A glutamate on a β-strand is the landmark of this site, an acidic side chain beside a patch of valines, alanines and leucines. The target is a gamma-glutamylcyclotransferase AIG2-like domain-containing protein from Burkholderiaceae, and the binder is a nanobody. All structures here are computer models, and the binding outcomes are predicted from them, not measured.

Target: MGSEYEFSYFAYGSNMSVRRLVARLPSARVVATGVVTGYKLAFDKVSKDGSGKCDCEHTGVAGDRVYGVIFVVAGGERAALDRFEGVGTGYEPLMVRVETAAGGLYALTYVATKKQTGLRPYHWYKQHVLVGAREANLPEDYVRAINAVVSLEDPDSARTEKELRIYTAA

Starting nanobody: EVQLVESGGGLVQAGGSLRLSCAASGSISNIELSRWYRQAPGKQRELVASISFLGITDYVDSVKGRFTISRDNAENTLYLQMNSLKPEDTAVYYCWDLPRGFISKSYWGQGTQVTVSS

This is the structural model for those sequences.
Amino acid sequence: MGSEYEFSYFAYGSNMSVRRLVARLPSARVVATGVVTGYKLAFDKVSKDGSGKCDCEHTGVAGDRVYGVIFVVAGGERAALDRFEGVGTGYEPLMVRVETAAGGLYALTYVATKKQTGLRPYHWYKQHVLVGAREANLPEDYVRAINAVVSLEDPDSARTEKELRIYTAA
Amino acid sequence: EVQLVESGGGLVQAGGSLRLSCAASGSISNIELSRWYRQAPGKQRELVASISFLGITDYVDSVKGRFTISRDNAENTLYLQMNSLKPEDTAVYYCWDLPRGFISKSYWGQGTQVTVSS
């Protein structure tokens, strides 16, 4: 029995939904909720489907915050995580300091490299973000701000049904 | 360098209780996540329970309501309280610790035998 490496991953978008993330990364386990300061949540990452996805945008402003969930993930699942995050197609990995109730830690996150103002998320994507934020008990005003983001109905209704199926009873 | 040592295993009749302990040797005070695993003869090792540094717990369905994971951070000791034991719980139990860090190496104990007789 040998040693295995694990890494800390900070999710602030659709991957905050534990059910969604574990389906893709079976080793993922929640260890904390936390906040990254000097960053702002935006829905301006350009997606292949024409919609906006979450971005953790560096602003350097002391009052700006992105809340999220810290997972521990097995090292062998790093390549899968990079693929699901779309490394090379609009996101890049970044190490961030996340503050938790029991002190700060460093974690891997993903920030947008392809951005456009005026993008809106599809409704199903926003639902993933909201489910995760509520599961994590993120601050109510933060959750309300996410809920208030204008979202679009996805013209591909089959994709909407596929994405949201994980939240219906089996 | 950290060494994990389990104790508290043994033979117990079905319906009984055991409390497993796992002590870390060396200076490790910032554990991010701790787990108990078990491996029955001829079976693959399975996760039993986990606890994060903030007290977030998770359990495999077969032990929910019967087992409780806890950690005493002052004593750097991980516990598994096992109640209402069944013969199916017979296994070698291993503790597992992950120190806090961006990329961190996990540590395993040597294991302690739990045998539940009918």

Numbering is sequential along each chain, not by an antibody scheme. The nanobody's CDR3 loop pairs backbone to backbone with the target strand carrying that glutamate, Glu6, while CDR1 and CDR2 cover the neighbouring patch. Each variant makes its swaps in the current lead, initially the starting nanobody.

## Four swaps in CDR1 and CDR2

We change glutamate 32 to aspartate, leucine 33 to isoleucine, phenylalanine 53 to histidine and leucine 54 to valine. The first pair touch target Val31 and Val72, with the glutamate also hydrogen-bonding to target Ser8; the second pair lie against target Ala32 and Ala102.

Binding-wise, this variant is predicted to be greatly impaired. It has no reliable modelled position, and no single swap can be blamed.

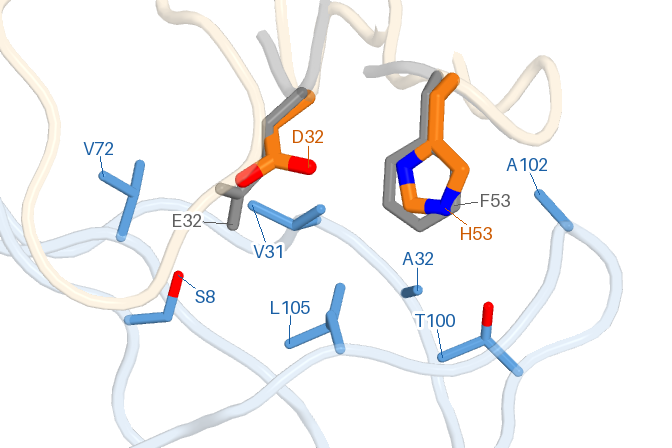
Phenylalanine 53 to histidine and glutamate 32 to aspartate near target Ser8, Val31 and Leu105, with old side chains gray, new ones orange and target residues blue. In every panel, a dashed line is a polar contact in that particular model; the text goes by what most predictions agree on, which may be fewer bonds.

## Glutamate 32 to leucine

This CDR1 glutamate hydrogen-bonds to target Ser8 and rests against Val31 and Val72. Relative to the current lead, predicted binding improves greatly, and leucine is carried forward.

It gives up the hydrogen bond, keeps the valines and reaches target Leu105, while binder Lys105 gains a salt bridge to target Glu4. This greasy patch probably prefers hydrocarbon to a charge that is costly to strip of water.

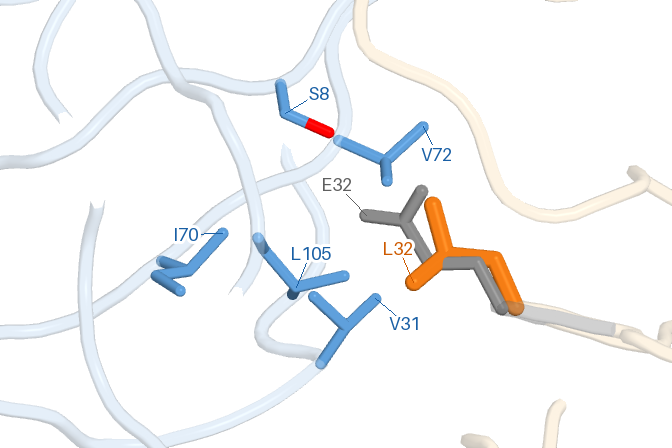
Glutamate 32 to leucine among target Ser8, Val31, Val72 and Leu105.

## Leucine 32 to tyrosine

The leucine sits among target Val31, Val72 and Leu105. The predicted affinity conferred by tyrosine trails that of the current lead.

Tyrosine keeps those neighbours and restores the hydrogen bond to target Ser8, though binder Lys105 fits less closely against target Glu4. A compact aliphatic shape seems to matter more than that bond.

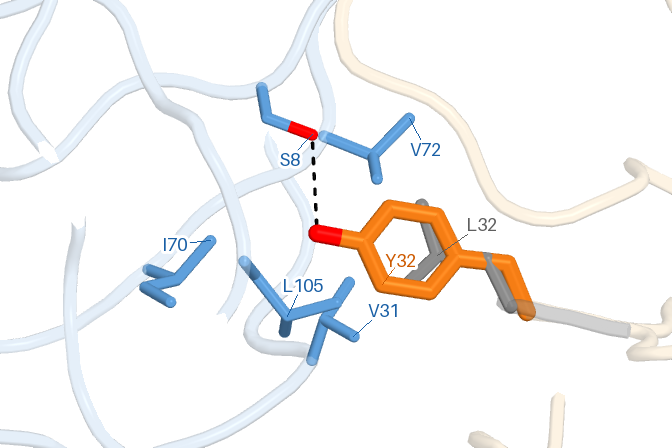
Leucine 32 to tyrosine beside target Ser8, Val31, Val72 and Leu105.

## Swaps across the CDRs

We change leucine 32 to asparagine, serine 52 to alanine, serine 104 to tyrosine and lysine 105 to asparagine. On the target, the old residues respectively touch the hydrophobic patch, hydrogen-bond to Val31's backbone, pair backbones with Glu6 and salt-bridge to Glu4.

Think of this set as a large downgrade to predicted binding. No dependable complex emerges, and the lost leucine, hydroxyl and charge are all suspects.

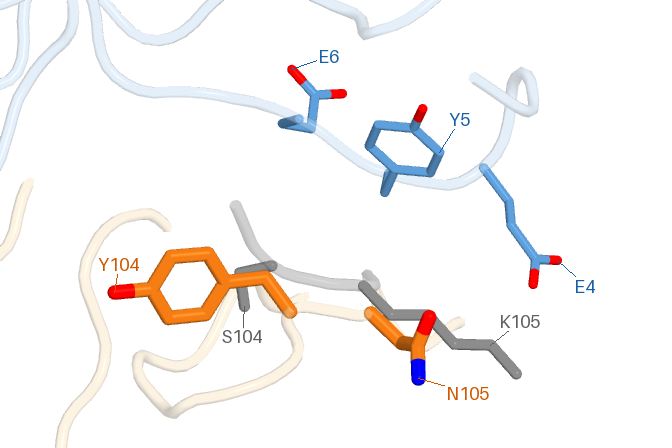
Serine 104 to tyrosine and lysine 105 to asparagine, laid onto the earlier pose near target Glu4, Tyr5 and Glu6.

## Leucine 98 to threonine

This CDR3 leucine spans target Glu6 and Val72. Should the swap be made, recognition of the target is expected to deteriorate.

Threonine touches only Glu6, and binder Arg35 loses its salt bridge to that glutamate. The shorter side chain probably leaves a gap.

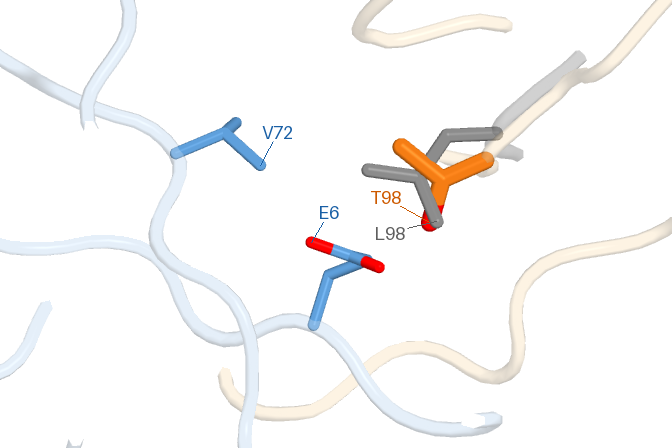
Leucine 98 to threonine near target Glu6 and Val72.

## Swaps at 32, 53, 101 and 102

We change leucine 32 to arginine, phenylalanine 53 to glutamate, glycine 101 to tyrosine and phenylalanine 102 to valine. The first two cover the hydrophobic patch, the glycine grazes target Ser8, and Phe102 pairs with Ser8's backbone while touching target Met95 and Tyr106 through Leu108.

Binding-wise, the variant is predicted to be severely impaired, with no trustworthy placement. Charges facing nonpolar surface are one plausible cause among several.

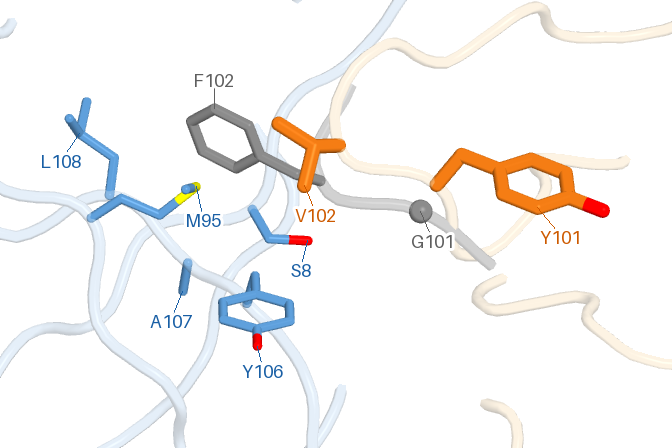
Phenylalanine 102 to valine and glycine 101 to tyrosine, laid onto the earlier pose near target Ser8, Met95 and Tyr106.

## Lysine 105 to arginine

This CDR3 lysine forms a salt bridge with target Glu4. Predicted binding persists essentially unchanged, so the current lead stays.

Arginine leans on target Tyr5 instead, suggesting that the salt bridge is replaceable.

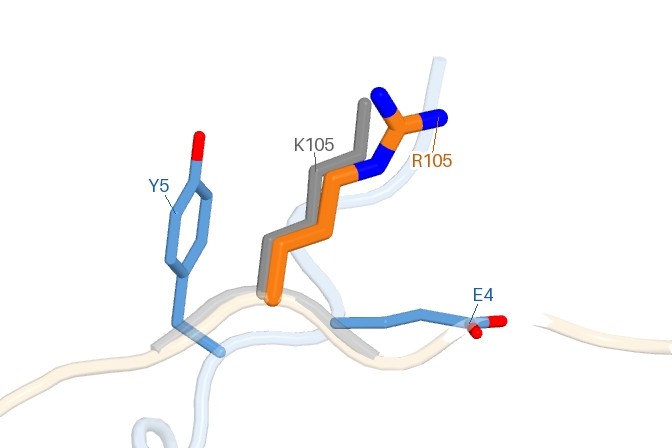
Lysine 105 to arginine near target Glu4 and Tyr5.

## Leucine 98 to alanine

We return to the leucine between target Glu6 and Val72. The computed affinity with alanine falls far short of the current lead's.

Alanine scarcely reaches Glu6, and the salt bridges from binder Arg35 and Lys105 disappear. Leucine, threonine and alanine rank in order of size, suggesting that this space needs filling.

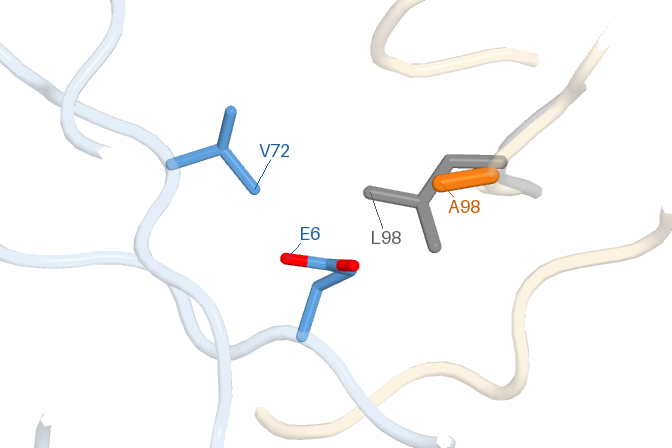
Leucine 98 to alanine near target Glu6 and Val72.

## Tryptophan 96 to leucine, phenylalanine 102 to methionine

In CDR3, the tryptophan touches target Glu6, and the phenylalanine lies against target Met95 and Tyr106 through Leu108. Think of this pair as an upgrade to predicted binding; both swaps are carried forward.

Leu96 makes no lasting contact. Met102 keeps the backbone pairing with target Ser8 but loses Leu108, and binder Ser106 stops hydrogen-bonding to target Glu4. These losses do not explain the gain, and neither swap can claim it alone.

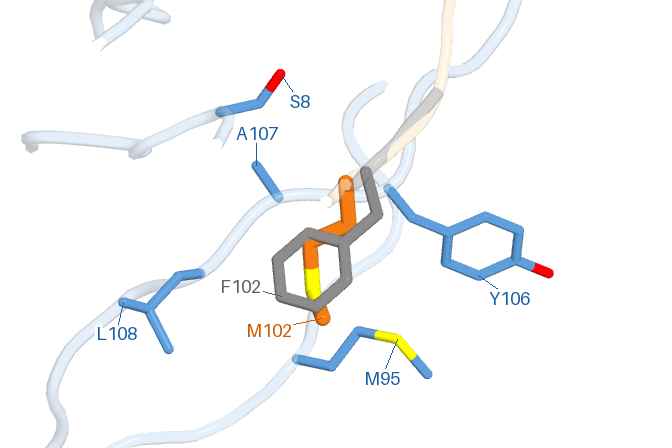
Phenylalanine 102 to methionine near target Ser8, Met95, Tyr106 and Leu108.

## Arginine 100 to leucine

This CDR3 arginine hydrogen-bonds to the backbone of target Ala102 and touches target Leu105. Should the swap be made, modelled recognition will deteriorate sharply.

The nanobody finds no convincing position. Leucine's side chain cannot donate a hydrogen bond, so an anchor to the target's loop is probably lost.

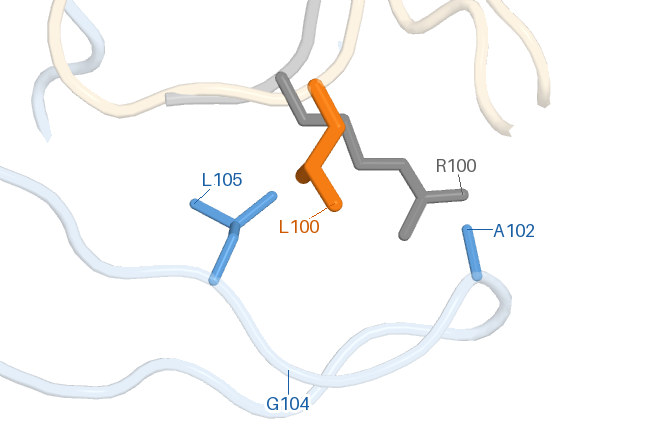
Arginine 100 to leucine near target Ala102, Gly104 and Leu105.

## Leucine 33 to tyrosine

This CDR1 leucine now touches only target Val31. Binding-wise, the tyrosine variant is predicted to be heavily impaired.

The ring adds target Arg29 and Val72, but binder Leu32 loses Val72 and binder Lys105 loses target Glu4. The extra bulk may displace better contacts.

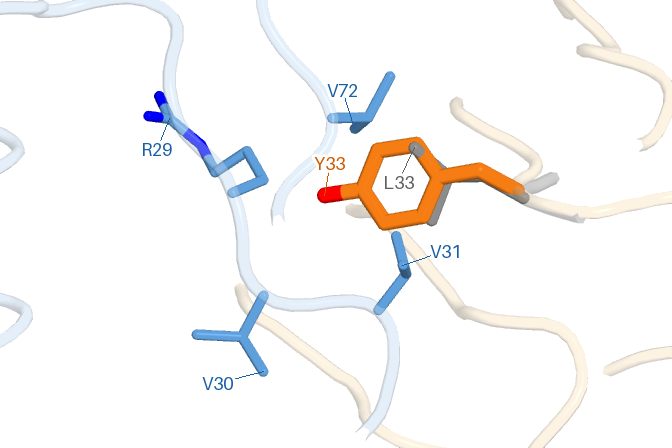
Leucine 33 to tyrosine near target Arg29, Val31 and Val72.

## Leucine 32 to histidine, serine 104 to valine

The leucine fills the hydrophobic patch, and the serine pairs backbones with target Glu6. Against the current lead, predicted binding deteriorates greatly.

The complex cannot be modelled with confidence. A polar ring at 32 may fit poorly, but the valine could also contribute.

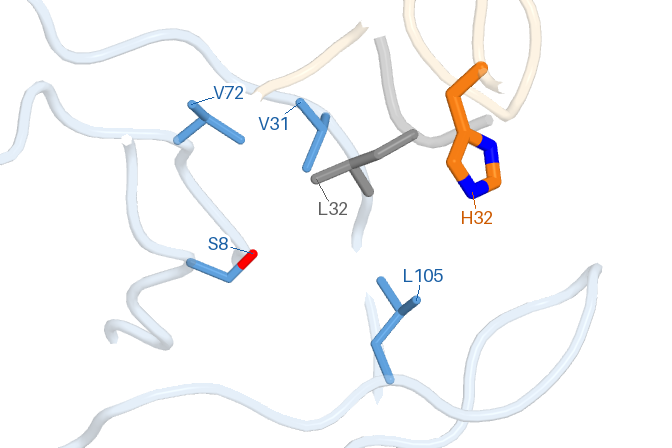
Leucine 32 to histidine, laid onto the earlier pose near target Val31, Val72 and Leu105.

## Swaps at 35, 53, 54 and 102

We change arginine 35 to histidine, phenylalanine 53 to methionine, leucine 54 to isoleucine and methionine 102 to leucine. The arginine salt-bridges to target Glu6, the CDR2 pair touch target Ala32 and Ala102, and the methionine meets target Met95, Tyr106 and Ala107.

The predicted affinity trails the current lead's by a wide margin. With no credible arrangement to inspect, the cause remains open.

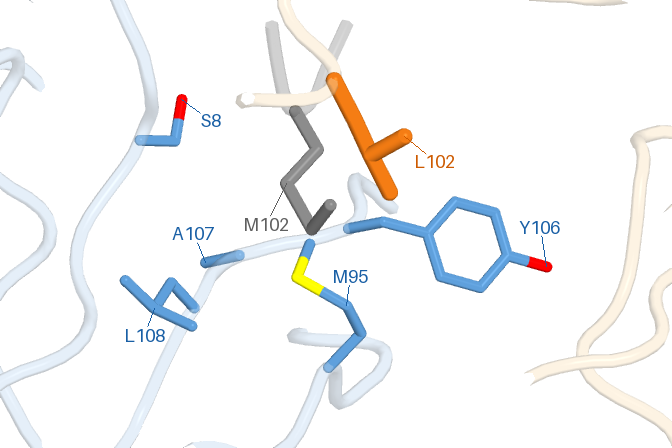
Methionine 102 to leucine near target Ser8, Met95 and Tyr106.

## Swaps at 33, 53, 96 and 105

We change leucine 33 to aspartate, phenylalanine 53 to valine, leucine 96 to tryptophan and lysine 105 to tyrosine. Leu33 touches target Val31; Phe53 covers target Ala32, Thr100, Ala102 and Leu105; Leu96 has no steady partner; and Lys105 meets target Glu4 and Tyr5.

Think of these as a predicted upgrade to binding, and all are carried forward. Asp33 keeps Val31, Val53 retains only Ala102, Trp96 returns to target Glu6, and Tyr105 rests on Tyr5. Binder Met102 gains target Leu108, while the salt bridges to Glu4 and Glu6 vanish. Better packing may outweigh them, but no swap is isolated.

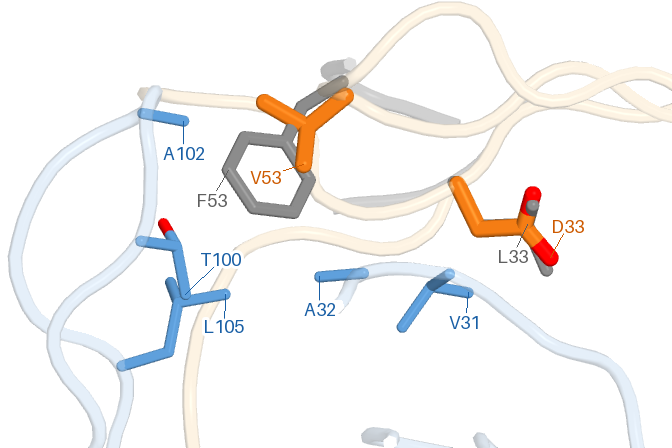
Phenylalanine 53 to valine and leucine 33 to aspartate near target Val31, Ala32 and Ala102.

## Methionine 102 to serine

The methionine touches target Met95, Tyr106, Ala107 and Leu108. With this swap, recognition is expected to deteriorate.

Serine keeps the backbone pairing with target Ser8 but loses Ala107 and Leu108, probably being too small and polar to cover this surface.

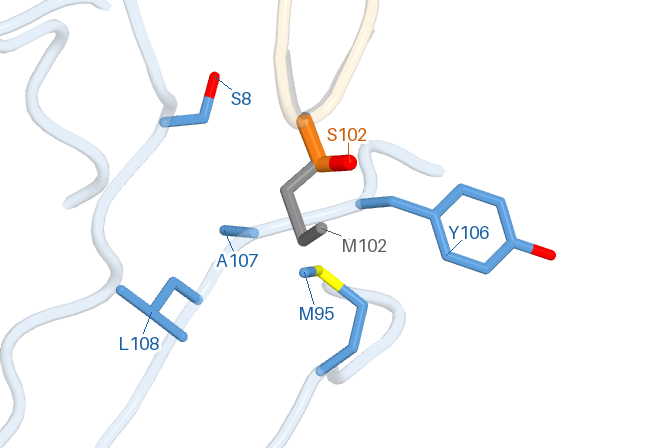
Methionine 102 to serine near target Met95, Tyr106, Ala107 and Leu108.

## Arginine 35 to isoleucine

This CDR1 arginine now only brushes target Arg29 and Val72. Binding-wise, the variant is predicted to be greatly impaired.

No reliable complex forms in the model. Such faint contacts do not explain this; the arginine may support the nanobody's own loops.

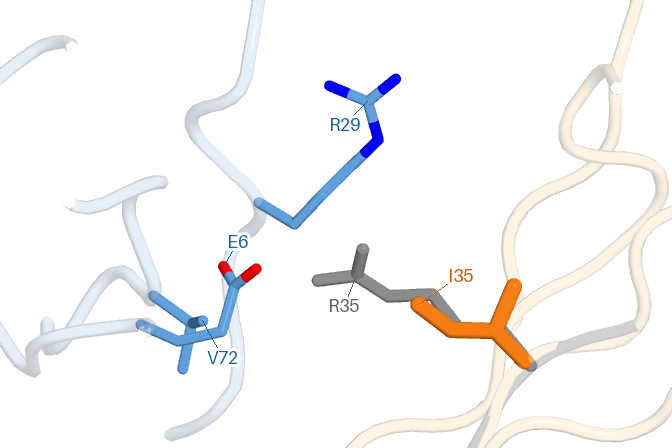
Arginine 35 to isoleucine, laid onto the earlier pose near target Glu6, Arg29 and Val72.

## Leucine 32 to threonine, tyrosine 105 to arginine

The leucine touches target Val31, Val72 and Leu105, and the tyrosine touches target Tyr5. Relative to the current lead, predicted binding drops steeply.

The nanobody's placement becomes uncertain. Arginine was tolerated at 105 in an earlier lead, which casts suspicion on threonine without proving it responsible.

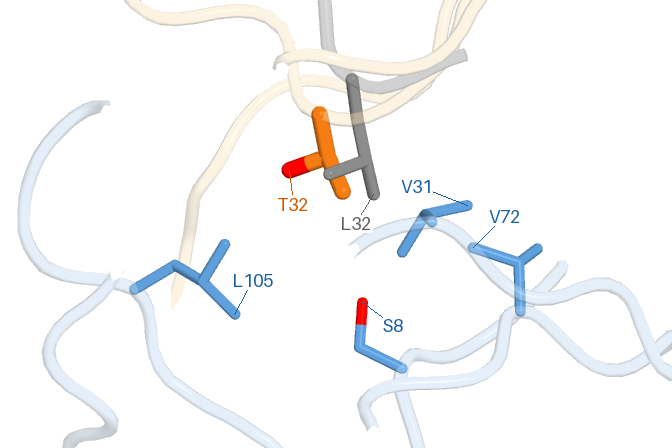
Leucine 32 to threonine near target Val31, Val72 and Leu105.

## Serine 104 to arginine, tyrosine 105 to histidine

The serine pairs backbones with target Glu6, and the tyrosine lies against target Tyr5. The predicted affinity conferred by this pair is far below the current lead's.

Arg104 keeps the pairing, but His105 only skims the strand, and binder Gly101 and Met102 lose their backbone hydrogen bonds to target Ser8. Together, the swaps seem to loosen CDR3.

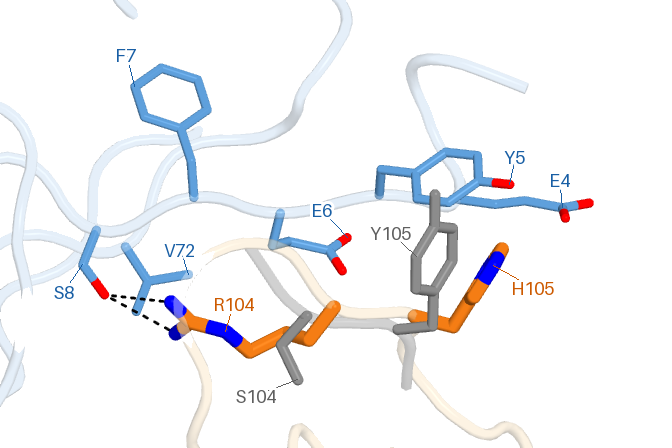
Serine 104 to arginine and tyrosine 105 to histidine along target Glu4 through Ser8.

## What the target favors

The best design overall carries Leu32, Asp33, Val53, Met102 and Tyr105, with Trp96 restored. It is predicted to bind far better than the start, in a confidently modelled complex.

Final nanobody: EVQLVESGGGLVQAGGSLRLSCAASGSISNILDSRWYRQAPGKQRELVASISVLGITDYVDSVKGRFTISRDNAENTLYLQMNSLKPEDTAVYYCWDLPRGMISYSYWGQGTQVTVSS

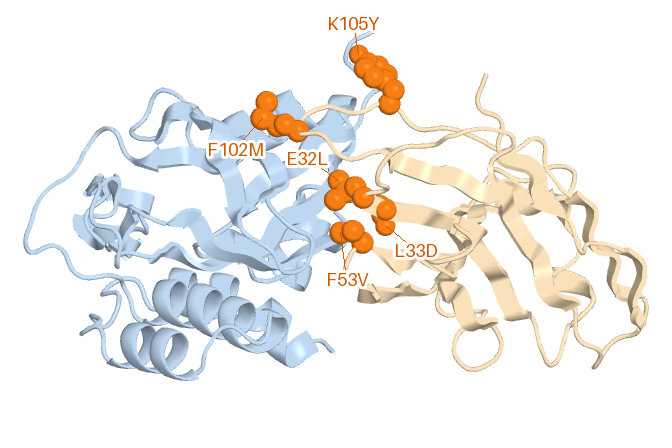
The final complex, with the target pale blue, the binder pale orange and side chains that differ from the start as orange spheres.

The predictions favor a CDR3 whose backbone pairs with target Glu6 and Ser8, supported by well-fitted hydrophobic side chains. They favor leucine at binder position 32 against target Val31, Val72 and Leu105, leucine at 98 between target Glu6 and Val72, and a sizeable nonpolar residue at 102 over target Met95 and Tyr106 through Leu108. Binder Arg100, which reaches the backbone of target Ala102, is worth keeping, as is Arg35, whose role is unclear.

Salt bridges to target Glu4 and Glu6 appear dispensable. The changes to avoid are charged or polar residues at binder position 32, small ones at 98 or 102, a bulky ring at 33, and anything that pulls CDR3 off the target's strand.